User: The target is a CBS domain-containing protein from Halobacteriales: MSEQTVADAMTTPVLTLDEETPIEEAAAAMVDRRIESVLVIDEACRPQGIFTSTDALRVVADAPEEATVAAYMTEDVVTVEADESLTAVAPMMVEEDLGHLPVTGPDGQVTGMLSRTDLTGHLPDVDATPPTPHTD
The starting design is a nanobody: QVQLQESGGGLVQPGGSLRLSCAASGSTSTIRGMGWYRQVPGKERELVATIYRNGDTGFADSARGRFTISRGNAKNTVYLQMNNLKPEDTAVYYCWSLTVGYWLEQTWGQGTQVTVSS

Modelled complex:
């Protein structure tokens, strides 16, 4: 049995954007840090969405006069709690084909990020076959 | 960086009260939230109470109704008023902050002992 939790394996600190962040600023930050997605948070640091390279391409295609990340971000964010067991989380990441999951504390605030690499380094052999729910 | 300094811990009888304070210094403009966690030896830290820049608060079930959290006039100090204390509240209480530039991270104080015993 694994007693390791998400908190034991997660990565900190976490790169984030505010909902009001201008698209150009978000894109510049992503290019500078060579990342393809960034977590978007509200004033209480609760996850609100993920802004991705694909979202940035949509911005280019739409050519808006002005836009913020909130206008283009993906709002269906799957998260996990920091105190959850790693073995409980692994099927969800595999089934939903997720590279990383935002980690929330007990008040719903972001505290870290869990990647598939983090899982591989800590995880015993688990059955990754669903039935774990996807986007719901 | 942000530094946190706790004060106000001590020994109190069951049913008593204590007020903890935490002063933040350094890059305090990056603080989005502050609050308190506690830890009993051999157990994980657990949330007690939080207060965010927008005024939102959060409480653990064990604290709800007995504890209140507030911010001082200077905005970089938070207080935890603990009333009707029980032996189960005995723990090390850590001040906590959540700071955001582009990087979101947690910062912890050194902790202050609260002991509730008769």
């Amino acid at each position: 049995m694994s007693e390791q939790t998400v908190a034991d394996a997660m990565t900190t600190p976490v790169l984030t954007l505010d909902e009001e962040t201008p698209i150009e600023e978000a894109a510049a930050a992503m290019v500078d840090r060579r990342i393809e997605s960034v977590l978007v948070i509200d004033e209480a640091c609760r996850p609100q969405g993920i802004f991705t390279s694909t979202d940035a391409l949509r911005v280019v295609a739409d050519a808006p006069e002005e836009a913020t990340v909130a206008a283009y971000m993906t709002e269906d964010v799957v998260t996990v709690e920091a105190d959850e067991s790693l073995t409980a989380v692994a099927p969800m990441m595999v089934e939903e084909d997720l590279g990383h999951l935002p980690v929330t504390g007990p008040d719903g605030q972001v505290t870290g990020m869990l990647s598939r690499t983090d899982l591989t380094g800590h995880l015993p052999d688990v059955d990754a076959t669903p039935p774990t729910p996807h986007t719901d | 960086q942000v530094q946190l300094q706790e004060s106000g811990g001590g020994l109190v009888q069951p049913g008593g009260s204590l007020r903890l304070s935490c002063a933040a210094s350094g890059s305090t403009s990056t603080i989005r939230g502050m609050g308190w966690y506690r830890q009993v030896p051999g157990k994980e830290r657990e949330l007690v109470a939080t207060i965010y820049r927008n005024g939102d608060t959060g409480f653990a079930d064990s604290a709800r109704g007995r504890f209140t959290i507030s911010r001082g006039n200077a905005k970089n100090t938070v207080y935890l008023q603990m009333n009707n204390l029980k032996p189960e509240d005995t723990a090390v209480y850590y001040c906590w902050s959540l700071t955001v530039g582009y990087w979101l991270e947690q910062t912890w104080g050194q902790g202050t002992q609260v002991t509730v015993s008769s």
How does it sit on the target?

Reply: Structures and binding changes alike are computed here, not measured in the lab. Residues are numbered sequentially along each chain.

The binder's CDR3 lies along the target's Pro13 to Leu17, with Tyr102 and Leu104 making backbone hydrogen bonds. Arg32 in CDR1 forms a salt bridge with target Asp18, while CDR2 meets the target loops around Ala44 and Asp107. Framework Tyr37 and Leu47 reach target Gln109 and Pro106.

User: What does D56E do in CDR2?

Reply: It is predicted to be neutral. Glutamate keeps the salt bridge that aspartate makes with target Arg46, so either acid seems to serve in this setting. The starting design stays.

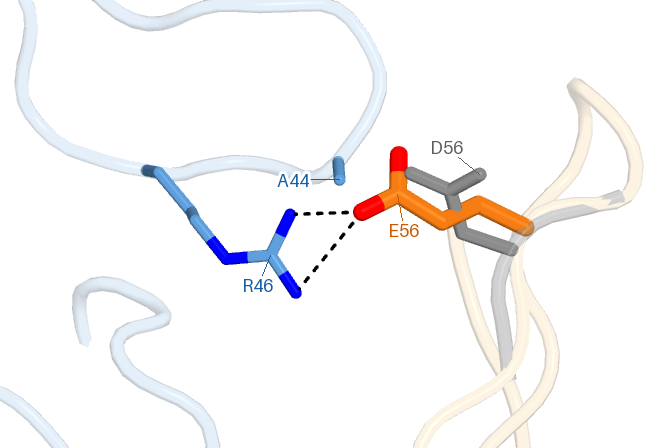
D56E near target Ala44 and Arg46, with the old side chain gray, the new one orange and target residues blue. These views use one predicted model apiece and draw its polar contacts as dashes; the text follows the consensus of the predictions, so the two can differ.

User: And G58N, in the same loop?

Reply: The prediction is about level, so it is not kept. Glycine only grazes target Asp107, and asparagine rests against it, but the extra contact brings no evident gain.

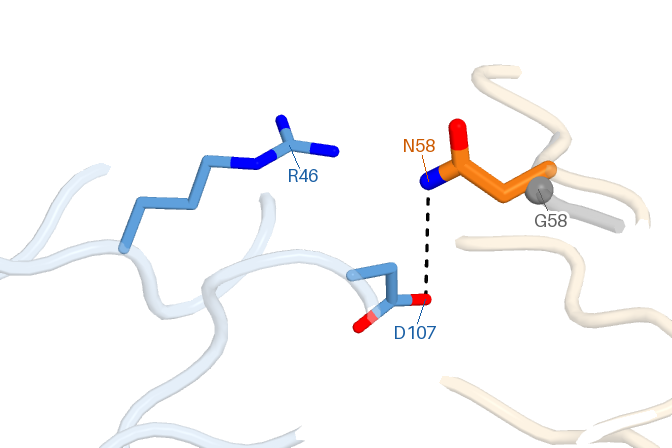
G58N beside target Arg46 and Asp107.

User: What about W96Y, at the base of CDR3?

Reply: It is expected to be a much weaker binder and is dropped. Tryptophan lies against target Gln109, whereas the tyrosine variant cannot be placed reliably on the target. The larger ring may support both that contact and the loop's shape, though this is uncertain.

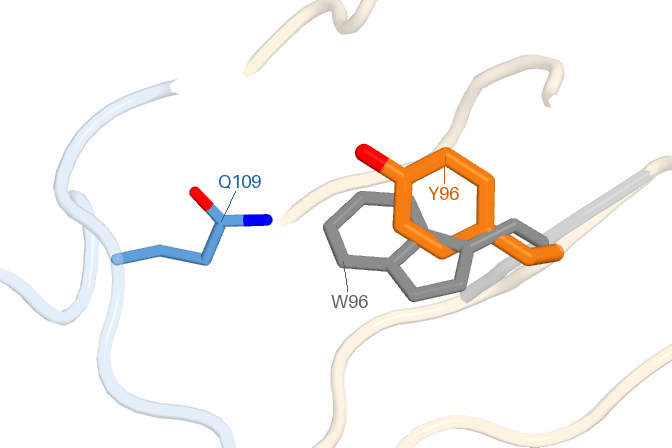
W96Y laid onto the earlier design's pose, beside target Gln109.

User: How does G58N+L98I fare?

Reply: It comes out ahead in the prediction and becomes the best design so far. Asn58 again meets target Asp107, and Ile98 in CDR3 touches target Cys45 and Gln109, as leucine does. The binder's Tyr102 gains contact with target Arg33 but loses a backbone hydrogen bond to Thr16. Since G58N alone is neutral, isoleucine or the pairing probably helps, though the contacts do not show how.

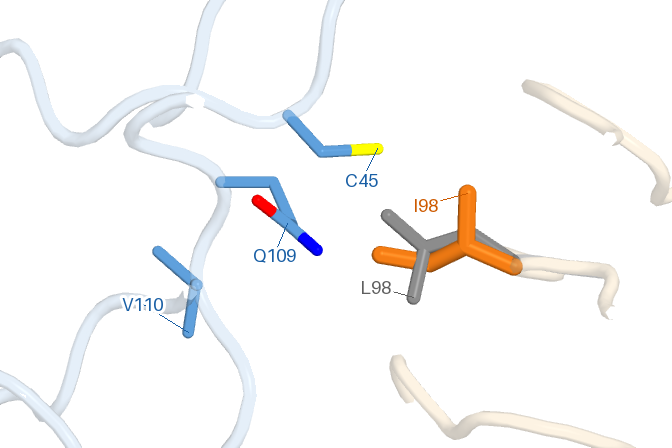
L98I among target Cys45, Gln109 and Val110.

User: What happens with V100G in CDR3?

Reply: It is predicted to boost binding and is carried forward. Valine's contact with target Ile41 disappears, and glycine makes no lasting contact. Elsewhere, the binder's Tyr102 gains backbone hydrogen bonds with target Thr16, and Asn54 gains a hydrogen bond to target Glu43. Some contacts go, including a salt bridge from binder Arg53 to Glu43. Glycine's flexibility may let CDR3 settle better along the target backbone.

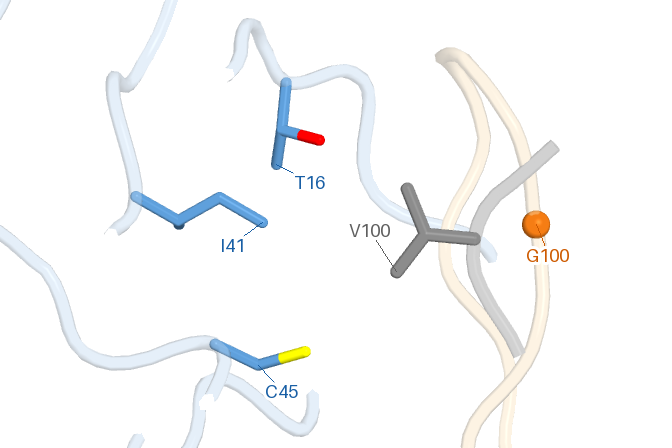
V100G near target Thr16, Ile41 and Cys45.

User: And N58R+Q106D, in CDR2 and CDR3?

Reply: The predicted effect is negative, so neither is kept. Arg58 still touches target Asp107 but loses asparagine's hydrogen bond to it and brings a positive charge close to target Arg46. Asp106 hydrogen-bonds to target Thr111, where glutamine simply rests. Repulsion from Arg46 is a plausible cause, but the mutations are not separated.

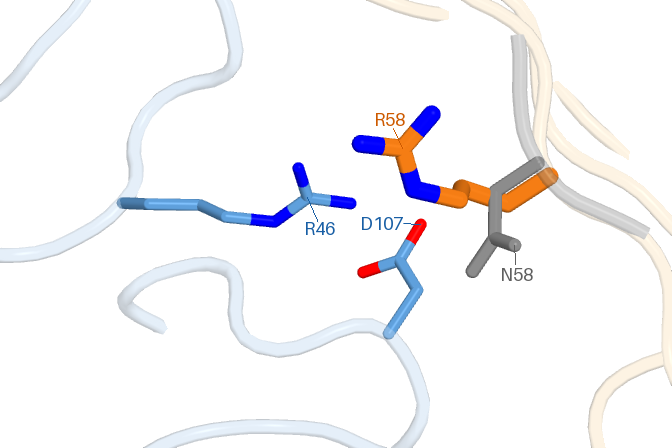
N58R beside target Arg46 and Asp107.

User: What about Y102F+E105L, both in CDR3?

Reply: This pair is predicted to diminish binding and is set aside. Phe102 keeps the backbone bonds to target Thr16 and adds contact with Ala29 and Arg33, but it has no hydroxyl for tyrosine's hydrogen bond to target Glu25. Leu105 touches target Pro13, as glutamate does. The lost bond may matter, though removing the charge at 105 could too.

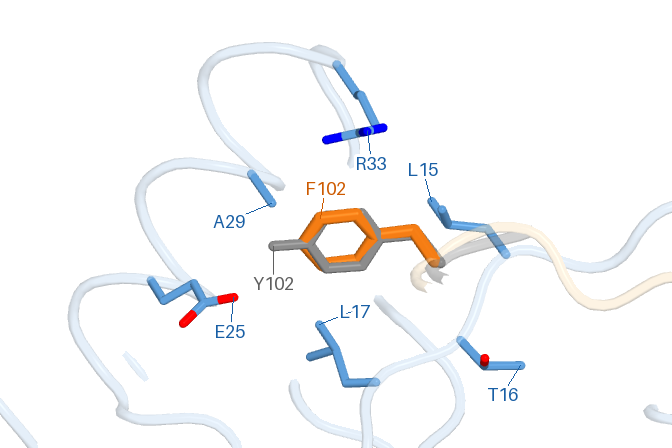
Y102F among target Leu15, Thr16, Leu17, Glu25, Ala29 and Arg33.

User: How does D56E+T99S do?

Reply: It is expected to be a stronger binder and becomes the best design so far. By this stage the binder's Asp56 only brushes target Ala44 and Arg46, and the longer glutamate restores the salt bridge to Arg46. That could explain why D56E is neutral earlier, when aspartate already reaches. Neither threonine nor serine at 99 in CDR3 makes a persistent target contact, but an indirect contribution remains possible.

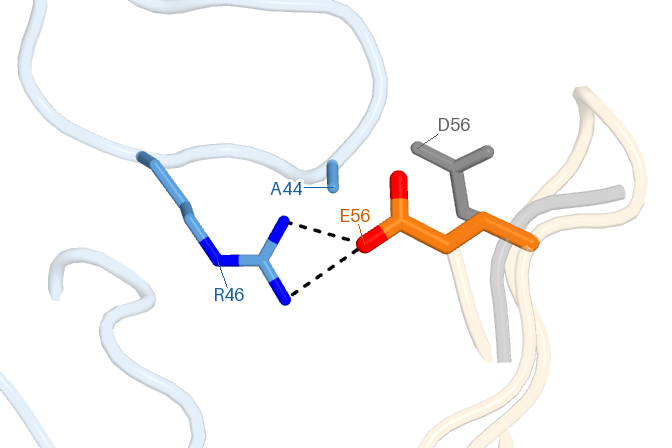
D56E beside target Ala44 and Arg46.

User: What does R32M do in CDR1?

Reply: It is predicted to be strongly deleterious and is not kept. Methionine retains the contact with target Cys45 and adds Ile41 and Glu43, but it cannot form arginine's salt bridge with target Asp18. The added packing apparently fails to replace the charge pair.

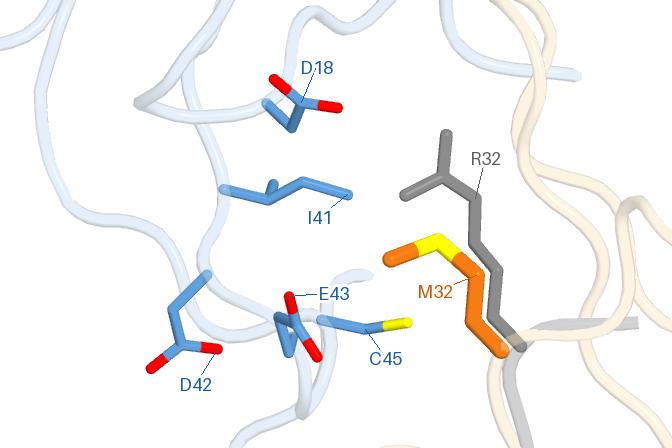
R32M near target Asp18, Ile41, Glu43 and Cys45.

User: And Y52H+Q106F, in CDR2 and CDR3?

Reply: It comes out far behind in the prediction and is discarded. His52 stays against target Ala44 but loses tyrosine's hydrogen bond to Asp107. Phe106 touches target Gln109 as well as Thr111. The salt bridge from binder Glu56 to target Arg46 also goes, as do the contacts of binder Leu47 and Asn54. CDR2 may be losing its seating, but either mutation could be responsible.

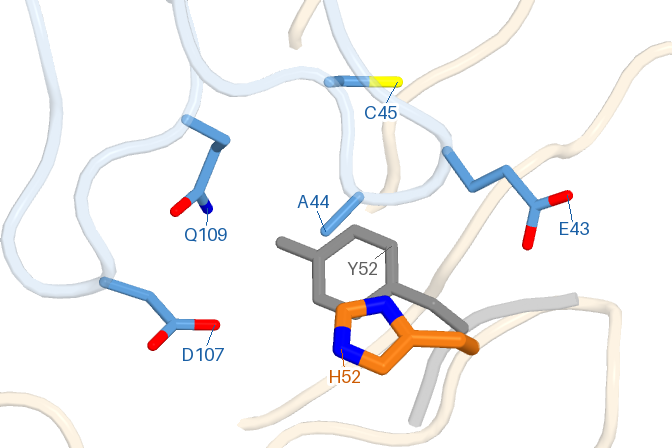
Y52H near target Glu43, Ala44, Cys45 and Asp107.

User: What if N58G puts the glycine back?

Reply: Predicted binding is essentially unchanged, and Asn58 stays. Glycine gives up most of the contact with target Asp107 at no clear cost. This suggests that L98I supplies the gain in their shared trial.

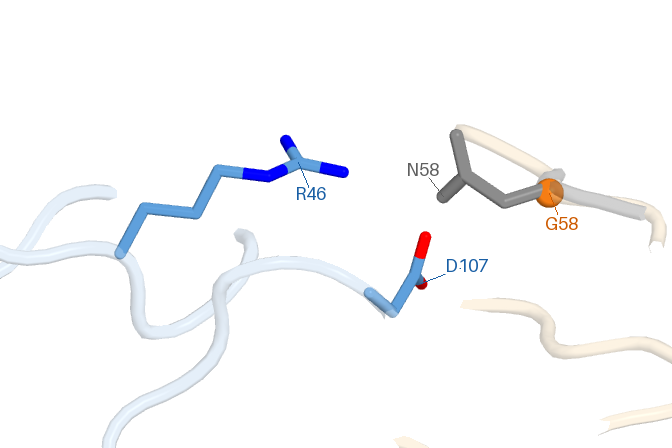
N58G beside target Arg46 and Asp107.

User: What about R32A in CDR1?

Reply: The predicted effect is strongly negative, so Arg32 remains. Alanine loses the salt bridge with target Asp18 and scarcely reaches Glu43 and Cys45. Small shifts in CDR3 contacts do not compensate. With both a long and a short uncharged side chain faring poorly, the charge pair is the likely missing piece.

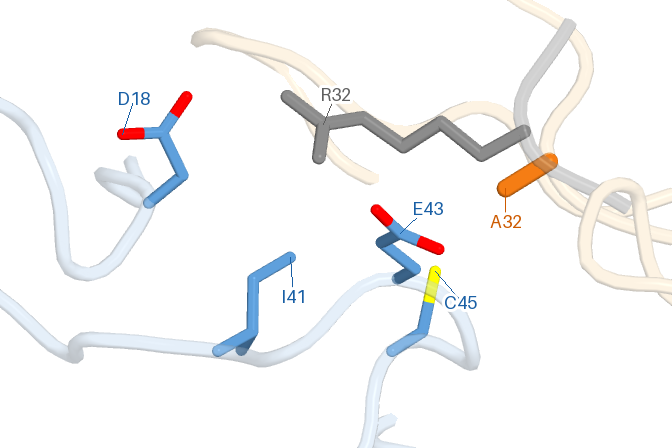
R32A near target Asp18, Ile41, Glu43 and Cys45.

User: How does Y52L fare in CDR2?

Reply: It is predicted to diminish binding sharply and is dropped. Leucine still touches target Ala44 but cannot hydrogen-bond to Asp107, and the binder's Asn54 loses contact with target Glu43. Histidine misses the same bond, which suggests that tyrosine's reach and hydroxyl both matter.

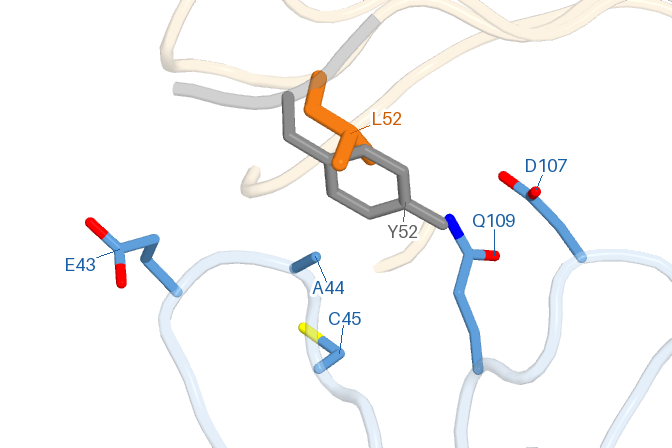
Y52L near target Glu43, Ala44, Cys45 and Asp107.

User: And R32M+L104A, in CDR1 and CDR3?

Reply: This is expected to be a far weaker binder and is not kept. Met32 again lacks the salt bridge to target Asp18. Ala104 keeps the backbone hydrogen bond with target Val14 but loses leucine's packing against Thr16, Ile41 and Cys45. Since R32M alone carries a large predicted penalty, the cost of L104A is unclear.

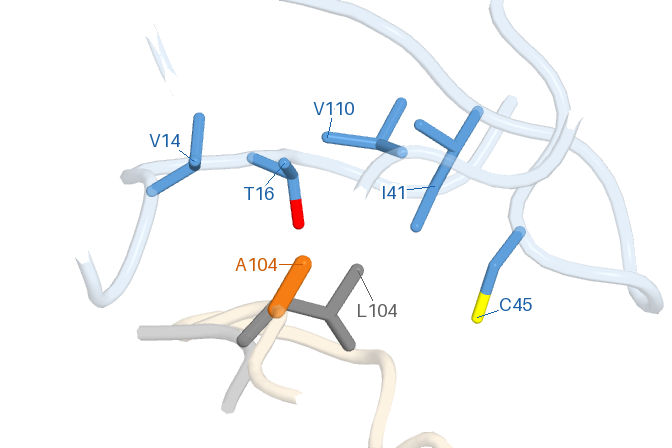
L104A among target Val14, Thr16, Ile41, Cys45 and Val110.

User: What does G101N+Q106E do in CDR3?

Reply: The pair is predicted to be neutral and is not adopted. Gly101 only skims target Thr16, and asparagine finds no stable partner. Glu106 keeps glutamine's contact with target Thr111 and adds hydrogen bonds to it and Gln109, while binder Tyr102 loses contact with target Ala29. The new bonds may merely replace bonds to water, or the mutations may offset each other.

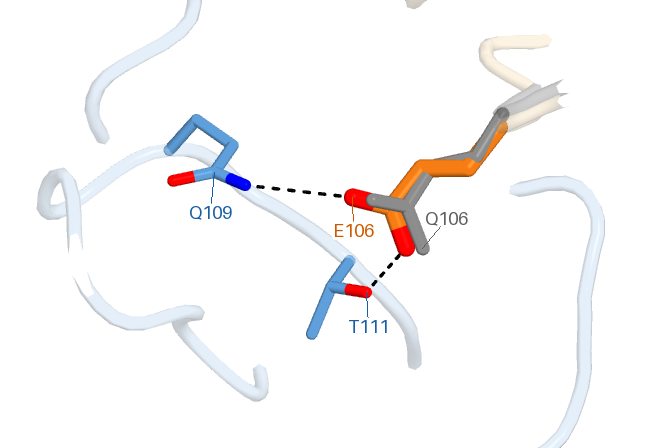
Q106E beside target Gln109 and Thr111.

User: Which design is best overall, and what does this target want?

Reply: The best carries D56E+G58N+L98I+T99S+V100G. It is expected to be a much stronger binder than the start, and its interface is modelled with confidence.

Its sequence is: QVQLQESGGGLVQPGGSLRLSCAASGSTSTIRGMGWYRQVPGKERELVATIYRNGETNFADSARGRFTISRGNAKNTVYLQMNNLKPEDTAVYYCWSISGGYWLEQTWGQGTQVTVSS

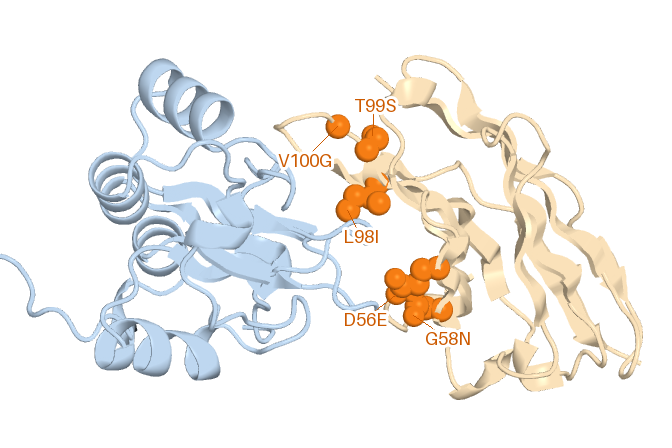
The final complex, with the target pale blue, the binder pale orange and side chains that differ from the start as orange spheres.

The predictions most clearly favor keeping three binder residues: positively charged Arg32 for target Asp18, Tyr52 to span Ala44 and Asp107, and bulky Trp96 against Gln109. They also favor a CDR3 that pairs with the backbone of target Val14 and Thr16, with flexible glycine at 100 and probably isoleucine at 98. Trp103 and Leu104 provide hydrophobic packing, though neither is tested alone.

With less certainty, they favor an acid at 56 long enough to reach target Arg46 and a tyrosine hydroxyl at 102 for target Glu25. Position 58 accepts glycine or asparagine, but a positive charge there, close to Arg46, is probably best avoided. Above all, the predictions argue against shrinking Trp96 or giving up the polar bonds of Arg32 and Tyr52 for packing alone.